# Editing a minibinder against an HI0074 family protein

The target was a nucleotidyltransferase substrate binding protein of the HI0074 family, from Pseudomonadota.

Target sequence: MSKINLKLEKFHKTFMTLEDIYLKPTTEDRAYIDATIQRFEFTFELAWKFLKEYFSQKGTVLHYPKEVIKEAFVAAIINDESLWIYMLTDRNMTSHTYDKKLADEIYNRIRNYVPELKKLLNIIDLKI

Starting binder, 84 residues: SNKEVEELFQFVIENFEDDADYGLDQMTNLLQKAYDHPEYYEVTEKMIDLALEAAEKYGKNPKNAEKAKKLIEVAEKRRAQLAQ

Here is the predicted structure of the unmutated complex.
């Protein structure tokens, strides 16, 4: 199996774990909220790494998530560059120190992020 | 709940060989949050066992050794906390 197909498969599998959890209406379960955020972080990480590999195979070597997001927008693989930058910002902010208010804000934004990540999977499925 | 975190840890053990450094970091981060905020997180013996299993499996690769060591340290601190 090719390197890019392995990355796509891993992105897709991780996305499904996020899709399974993100709408559950349990608002007071902190472990559930953090699991949802962690699945988002994994999914976003694998999404941009898939895109990085996609562009590398087309001859465009990119090193940083912001570069990859911009190139994906220019190539019309994604249509909402700002939402992807918000995702990147949130992934970077889910760092080593707990902040309950920040976690709640990111959790609420994930409902906007999941459909955008699914759009990427749908576009790639049409090309492959 | 703890079920969702346990499932995520099991998923990392089974599927993240090529991204083990990232998976180990995320397990460490969650366990560190739980150590720092036990009032918000109910960490089970199973979560600790899964984290140690991931660290053993992926720590065999030298590129993951430091992150595996960090995960072990955090998991053992959390286990000691639960024993109190």
């Amino acid at each position: 199996m090719s390197k890019i197909n392995l990355k796509l498969e891993k992105f897709h599998k991780t996305f499904m774990t996020l899709e399974d959890i993100y709408l559950k209406p349990t608002t007071e379960d902190r472990a559930y909220i953090d699991a949802t955020i962690q699945r988002f972080e994994f999914t976003f990480e694998l999404a941009w790494k898939f895109l990085k590999e996609y562009f590398s195979q087309k001859g465009t070597v990119l090193h940083y998530p912001k570069e990859v997001i911009k190139e994906a927008f220019v190539a019309a693989i994604i249509n909402d560059e700002s939402l992807w930058i918000y995702m990147l910002t949130d992934r970077n902010m889910t760092s080593h120190t707990y902040d309950k208010k920040l976690a709640d804000e990111i959790y609420n934004r994930i409902r906007n992020y999941v459909p955008e990540l699914k759009k990427l999977l749908n576009i790639i499925d049409l090309k492959i | 709940s703890n079920k969702e975190v346990e499932e995520l840890f099991q998923f990392v053990i089974e599927n993240f060989e090529d991204d083990a450094d990232y998976g180990l970091d995320q397990m460490t981060n969650l366990l560190q949050k739980a150590y720092d905020h036990p009032e918000y997180y109910e960490v089970t013996e199973k979560m600790i066992d899964l984290a140690l299993e991931a660290a053993e499996k992926y720590g065999k690769n030298p590129k993951n050794a430091e992150k595996a060591k960090k995960l072990i340290e955090v998991a053992e601190k959390r286990r000691a906390q639960l024993a109190q």

The structures and outcomes here are all computer predictions, and none was tested in the lab.

Step 1. The binder edits Asp18Trp and His37Tyr put large aromatic side chains at two loop positions. The starting design, the first baseline, had no reliable placement on the target, so neither old residue had known partners. The pair was expected to lower affinity and was dropped. The variant could not be placed either, leaving the loss unexplained.

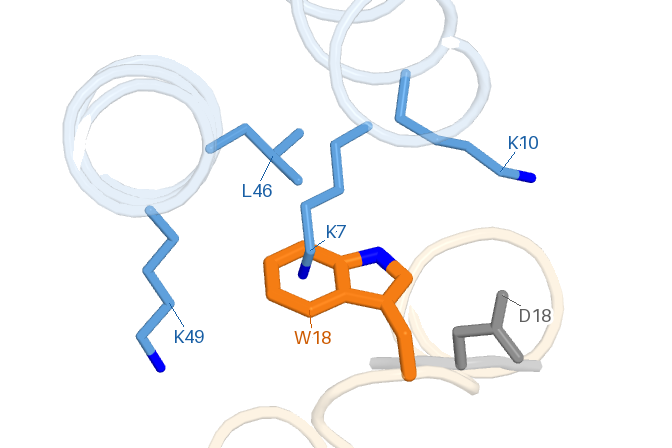
Asp18Trp is shown with the old side chain in gray, the new one in orange, and target residues Lys7, Lys10, Leu46 and Lys49 in blue. Throughout, dashed lines are the polar contacts of just the one model drawn; the discussion ignores those that don't recur across predictions.

Step 2. Phe11His swapped a hydrophobic ring in the binder's first helix, its partners still unknown, for a smaller, polar one. The computed binding call was essentially no change, and the baseline stayed. The binder's position remained uncertain, so there were no contacts to interpret.

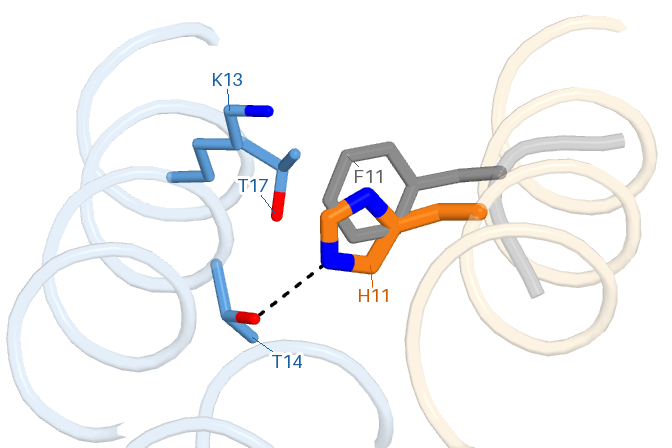
Phe11His is shown with target residues Lys13, Thr14 and Thr17.

Step 3. Phe11Tyr added a hydroxyl to the same ring, and Tyr22Pro put proline in the second helix. Neither old residue had established contacts. The variant was predicted to reduce binding and was set aside. It too lacked a dependable pose. Proline often disrupts helices, but the edits' effects could not be separated.

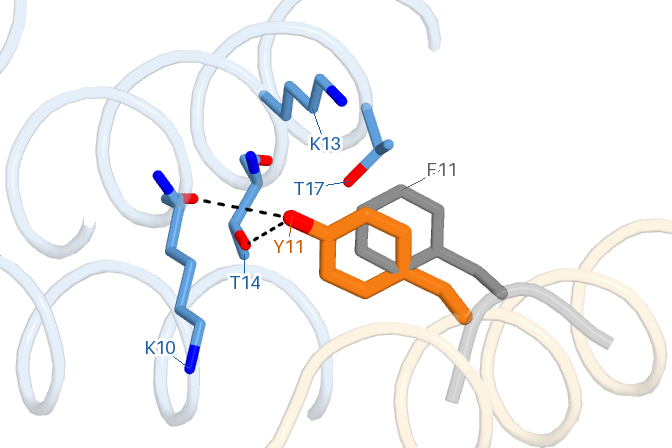
Phe11Tyr is shown with target residues Lys10, Lys13, Thr14 and Thr17.

Step 4. Ser1Val and Asp19Trp made the binder's first residue and a loop position hydrophobic, again with no known contacts to go on. With both present, the modelled hold on the target loosened, so neither was kept. The added greasy surface did not settle the binder into place.

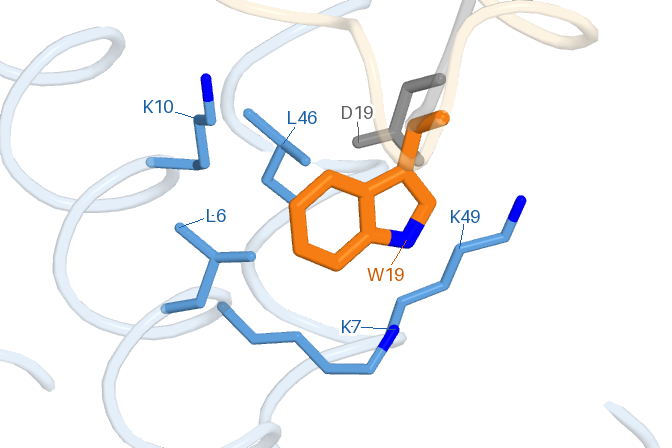
Asp19Trp is shown with target residues Leu6, Lys7, Lys10, Leu46 and Lys49.

Step 5. Phe16Tyr added a hydroxyl at the end of the first helix, and Asp18Asn removed a charge from the following loop. The old residues' partners were unknown. These edits were expected to lower affinity, and the starting design remained the baseline. The pose was still too uncertain to suggest why.

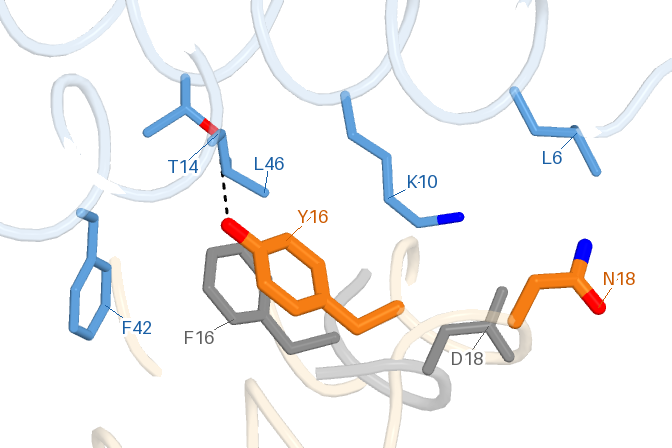
Phe16Tyr and Asp18Asn are shown with target residues Leu6, Lys10, Thr14, Phe42 and Leu46.

Step 6. Val5Gln replaced a short, branched side chain in the first helix, without assigned contacts, with a longer, polar one. The predicted call was a large gain, and this variant became the baseline. The binder now had a credible pose, with Gln5 resting against the target's Ala35. Glutamine suits helices better than valine and may have steadied this one, though so modest a contact hardly explained the size of the gain.

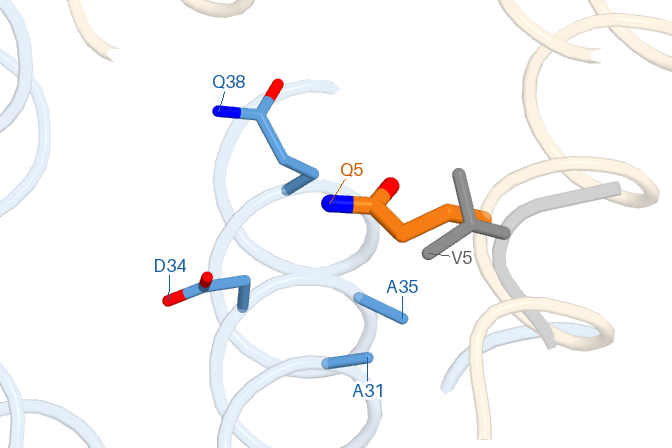
Val5Gln is shown with target residues Ala31, Asp34, Ala35 and Gln38.

Step 7. Glu4Gln removed a negative charge from the first helix. Glu4 lay against the target's Tyr32 and used its backbone to hydrogen-bond with the target's Arg39. The edit sharply reduced computed binding and was discarded. Gln4 kept both contacts, although the binder's Phe11 lost touch with the target's Thr17. The contacts said little about so large a drop, but the negative charge may have mattered near the positive Arg39.

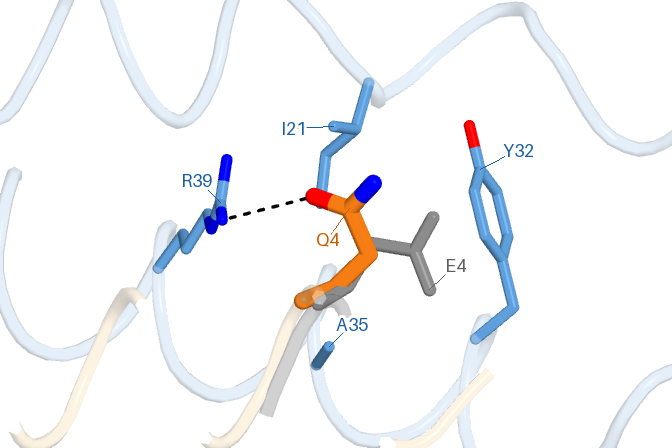
Glu4Gln is shown with target residues Ile21, Tyr32, Ala35 and Arg39.

Step 8. Leu8Ile rearranged a first-helix side chain that nestled against the target's Gln38, Arg39 and Phe42. With isoleucine there, the predicted hold loosened, and the baseline stood. Ile8 had the same neighbors, but the binder's Ser1, Glu4 and Phe11 lost contacts with the target's Asp29, Tyr32 and Thr17, respectively. Branching close to the backbone may have nudged the helix out of its seat.

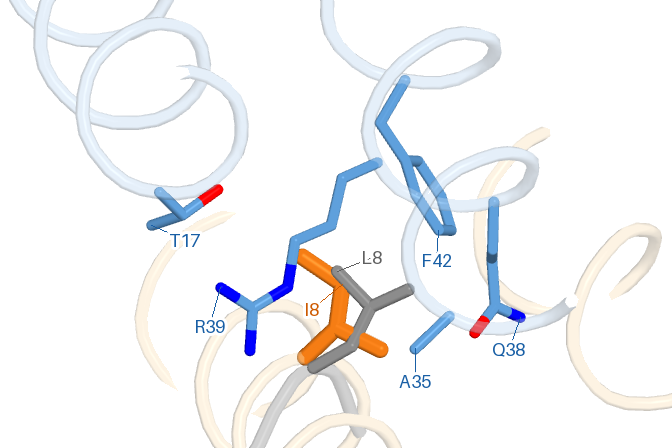
Leu8Ile is shown with target residues Thr17, Ala35, Gln38, Arg39 and Phe42.

Step 9. Glu17Lys reversed the charge of a loop residue with no lasting target partner, while His37Tyr enlarged one that leaned on the target's Tyr98. Together they were expected to lower affinity greatly, and both were dropped. The binder lost its defined pose. A new positive charge might have been unwelcome near the target's lysines, but this step could not single out either edit.

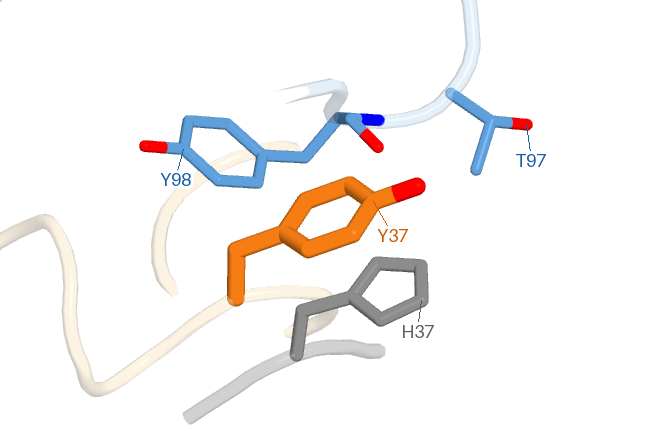
His37Tyr is shown with target residues Thr97 and Tyr98, with the variant laid onto the earlier design's pose.

Step 10. Ser1Gln lengthened the binder's first residue, whose backbone formed a hydrogen bond with the target's Asp29. The modelled call was a large loss, so serine stayed. The variant could no longer be placed reliably. A backbone bond need not depend on the side chain, so the cause was unclear, though this tip may prefer a small residue.

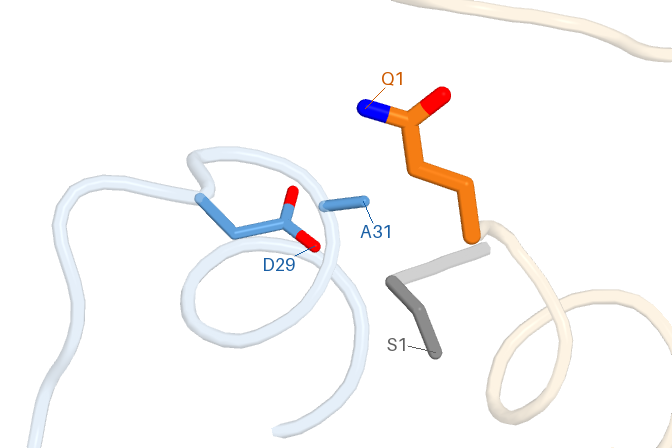
Ser1Gln is shown with target residues Asp29 and Ala31.

Step 11. Val12Ile enlarged a first-helix residue touching the target's Phe42, and Asp18Phe replaced a loop acid that grazed the target's Lys10. The variant was predicted to reduce binding severely and was not kept. Its pose became uncertain. Crowding at Phe42 and the loss of an acid near lysine were both plausible causes. Every replacement of Asp18 had fared badly, but always alongside another edit.

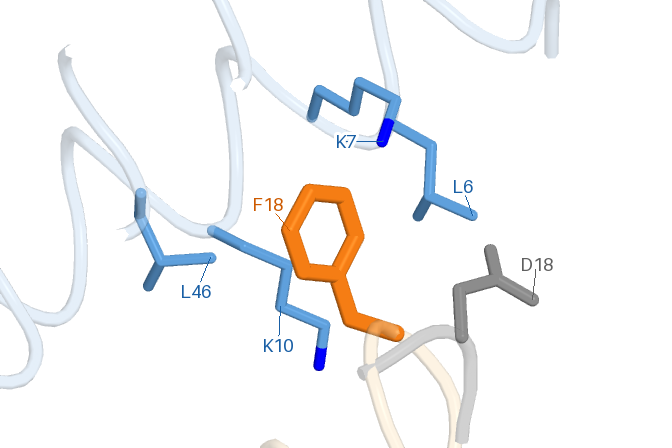
Asp18Phe is shown with target residues Leu6, Lys7, Lys10 and Leu46.

Step 12. Phe11His returned, now on the baseline carrying Gln5, where Phe11 lay across the target's Lys13, Thr14 and Thr17. With histidine present, the computed hold tightened, and the edit joined the baseline. His11 kept those neighbors and added a hydrogen bond to Thr14. Elsewhere, the binder's Glu4 reached the target's Ile21, while the binder's Asn15 lost a backbone hydrogen bond to the target's Lys10. A small polar ring probably suited this threonine-lined patch, a benefit that may have needed the settled pose missing in step 2.

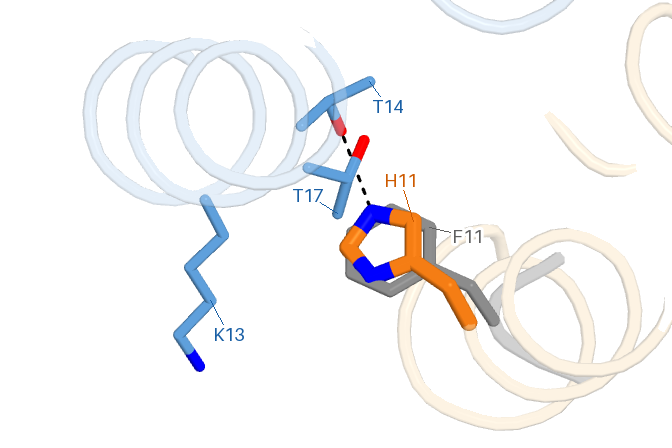
Phe11His is shown with target residues Lys13, Thr14 and Thr17.

Step 13. Tyr40Leu replaced an aromatic loop residue that rested on the target's Tyr98. The edit was expected to lower affinity substantially and was left behind. Leu40 still touched Tyr98, so the contacts did not explain the drop. Losing tyrosine's polar tip, or changing the loop's shape, may have played a part.

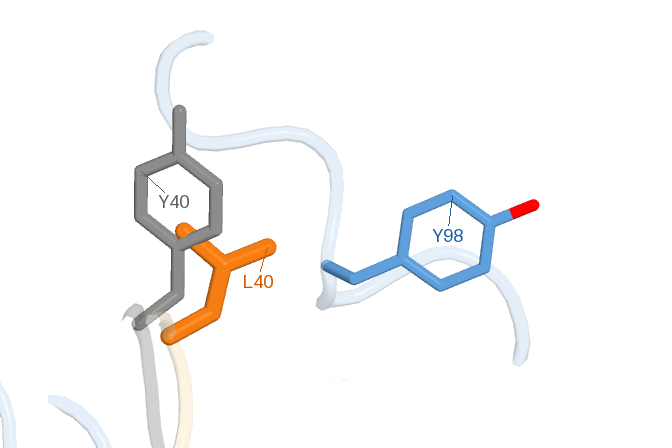
Tyr40Leu is shown with target residue Tyr98.

Step 14. Leu8Asn and Tyr40Gln introduced amides at both positions. Leu8 had sat against the target's Gln38, Arg39 and Phe42, and Tyr40 against its Tyr98. The predicted call was a large gain, and both edits entered the baseline. Asn8 hydrogen-bonded to Gln38, Arg39 and the backbone of the target's Ala35 while staying against Phe42. Gln40 only brushed Tyr98, which the binder's Lys33 now touched. The binder's Asn15 gained a hydrogen bond to the target's Lys10, while Glu4, His11 and Phe16 gave up contacts with the target's Ile21, Thr17 and Lys10, respectively. Asparagine plausibly satisfied polar groups that leucine and isoleucine could only cover, but neither edit was tried alone, so the credit belonged to the pair.

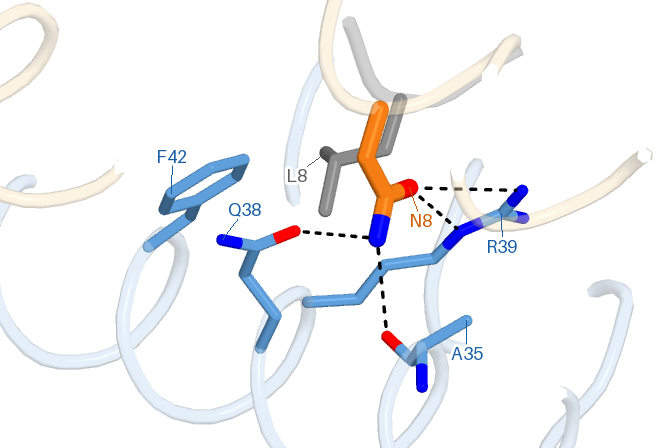
Leu8Asn is shown with target residues Ala35, Gln38, Arg39 and Phe42.

Step 15. His37Tyr came by itself this time, at the loop position where histidine met the target's Tyr98. It did essentially nothing to modelled binding, and the baseline kept His37. Tyr37 made the same contact, suggesting that either ring would serve. That cast suspicion on the partner edits in steps 1 and 9, although those baselines differed.

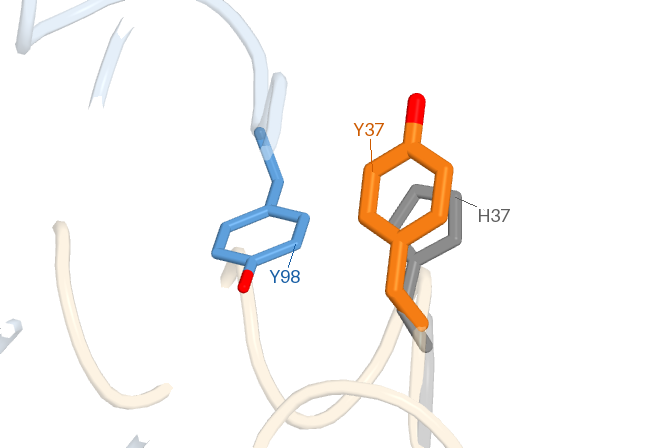
His37Tyr is shown with target residue Tyr98.

Step 16. Glu14Gln neutralized a first-helix acid that skimmed the target's Lys10, and Gln40Met replaced the amide lightly touching its Tyr98. With both present, the predicted hold loosened greatly, and they were dropped. Gln14 had no regular partner, and Met40 lay against the target's Lys100. The binder's Asp18 gained a salt bridge to Lys10 and its Tyr41 met the target's Asp34, but Asn15 let go of Lys10 and Lys33 left Tyr98. The lost charge or, as in step 13, a hydrophobic residue at position 40 could have been responsible.

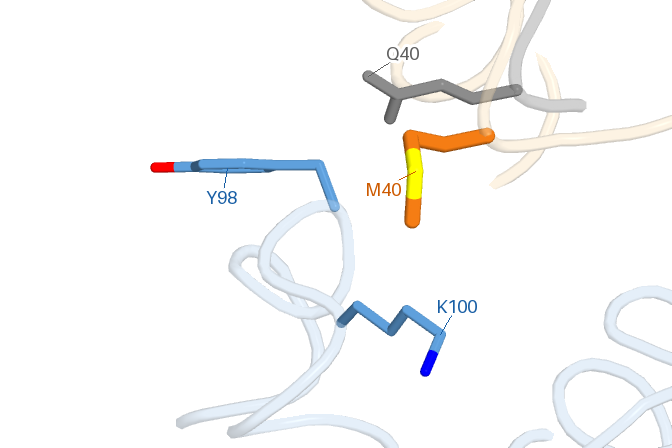
Gln40Met is shown with target residues Tyr98 and Lys100.

Step 17. Asn15Ser shortened a first-helix residue hydrogen-bonded to the target's Lys10, and Asp36Glu lengthened a second-helix residue hydrogen-bonded to its Tyr98. The pair was expected to lower affinity sharply, so the baseline stood. Neither new residue held a target contact, and the binder shifted. It made some contacts elsewhere, but Ser1 and Gln5 came away from the target's Asp29, Ala31 and Ala35. Side-chain length probably mattered for at least one of the original bonds.

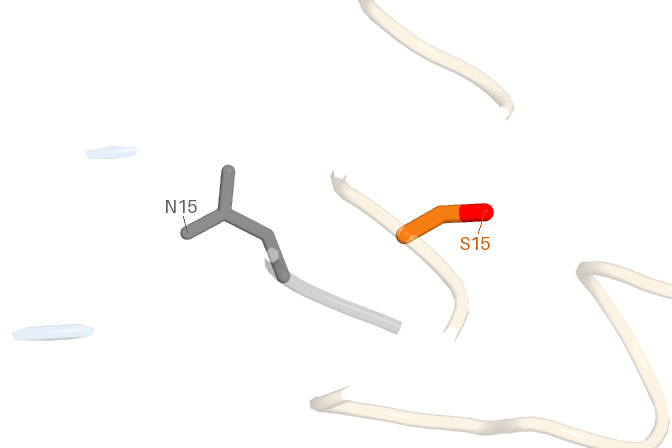
Asn15Ser is shown with the old binder laid onto the new pose and no target residue close enough to draw.

Step 18. Tyr22Asp put a short acid in the second helix, where tyrosine lay against the target's Phe42 and Glu45 and hydrogen-bonded to the backbone of its Glu41. The computed call was a large loss, and tyrosine stayed. Asp22 formed a salt bridge with the target's Lys49 but kept none of the old contacts. The binder's Glu4 and Asn15 also lost hydrogen bonds to the target's Arg39 and Lys10, though its Tyr41 reached the target's Asp34. A charge pair apparently could not replace a ring that both covered Phe42 and reached the backbone.

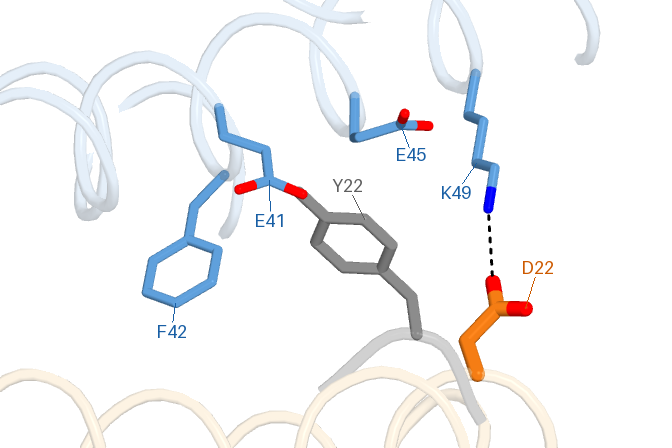
Tyr22Asp is shown with target residues Glu41, Phe42, Glu45 and Lys49.

Step 19. Glu14Asp shortened the acid in marginal contact with the target's Lys10. The variant was predicted to do essentially nothing to binding and was not adopted. Asp14 kept both the charge and the glancing contact, suggesting that length mattered little at this edge.

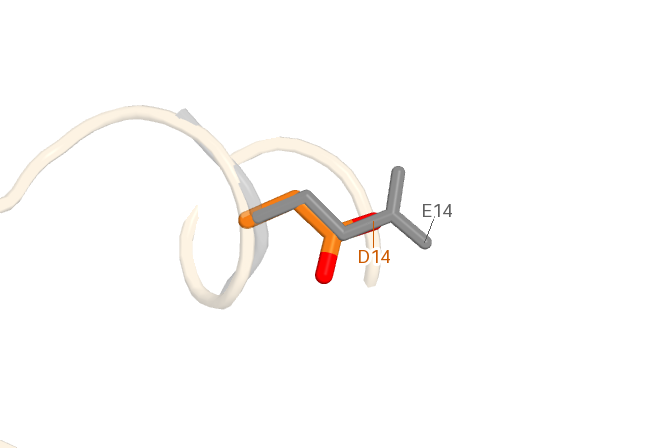
Glu14Asp is shown with no target residue close enough to draw.

The best design overall was the baseline from step 14, carrying Val5Gln, Leu8Asn, Phe11His and Tyr40Gln. It was predicted to bind far better than the start, with a confidently modelled interface.

Final sequence: SNKEQEENFQHVIENFEDDADYGLDQMTNLLQKAYDHPEQYEVTEKMIDLALEAAEKYGKNPKNAEKAKKLIEVAEKRRAQLAQ

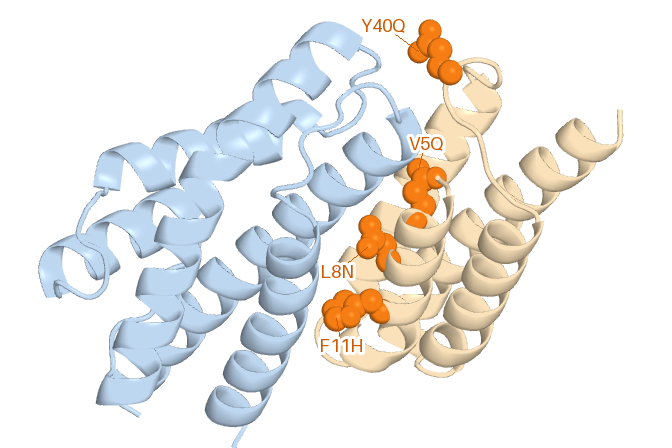
The whole final complex is shown with the target in pale blue, the binder in pale orange, and side chains that differ from the start as orange spheres.

For this target, the predictions favored a polar face on the binder's first helix: glutamine at position 5 against the target's Ala31 and Ala35, histidine at 11 bonding to its Thr14, and asparagine at 8 bonding to its Ala35, Gln38 and Arg39, this last edit tested only with Gln40. The binder's Glu4 and salt-bridging Glu7 supplied negative charge around the target's Arg39, while the binder's Asn15 and Asp19 engaged the target's Lys10 and Lys49.

The hydrophobic center was the target's Phe42, covered by the binder's Val12, Phe16, Tyr22 and Gln26, with tyrosine strongly preferred over aspartate at 22. The target's Tyr98 offered another anchor, held by a hydrogen bond from the binder's Asp36 and by contacts from Lys33, His37 and Tyr41. Either ring tried at binder position 37 served, as did either acid at 14.

The predictions argued against glutamine at binder positions 1 and 4, isoleucine at 8 and leucine at 40. Less certainly, because the edits came in pairs, they discouraged replacing the acids at 17 to 19 or resizing Asn15 and Asp36. They favored keeping aromatic cover over the target's Phe42 and surrounding it with polar side chains of the right length to reach their partners.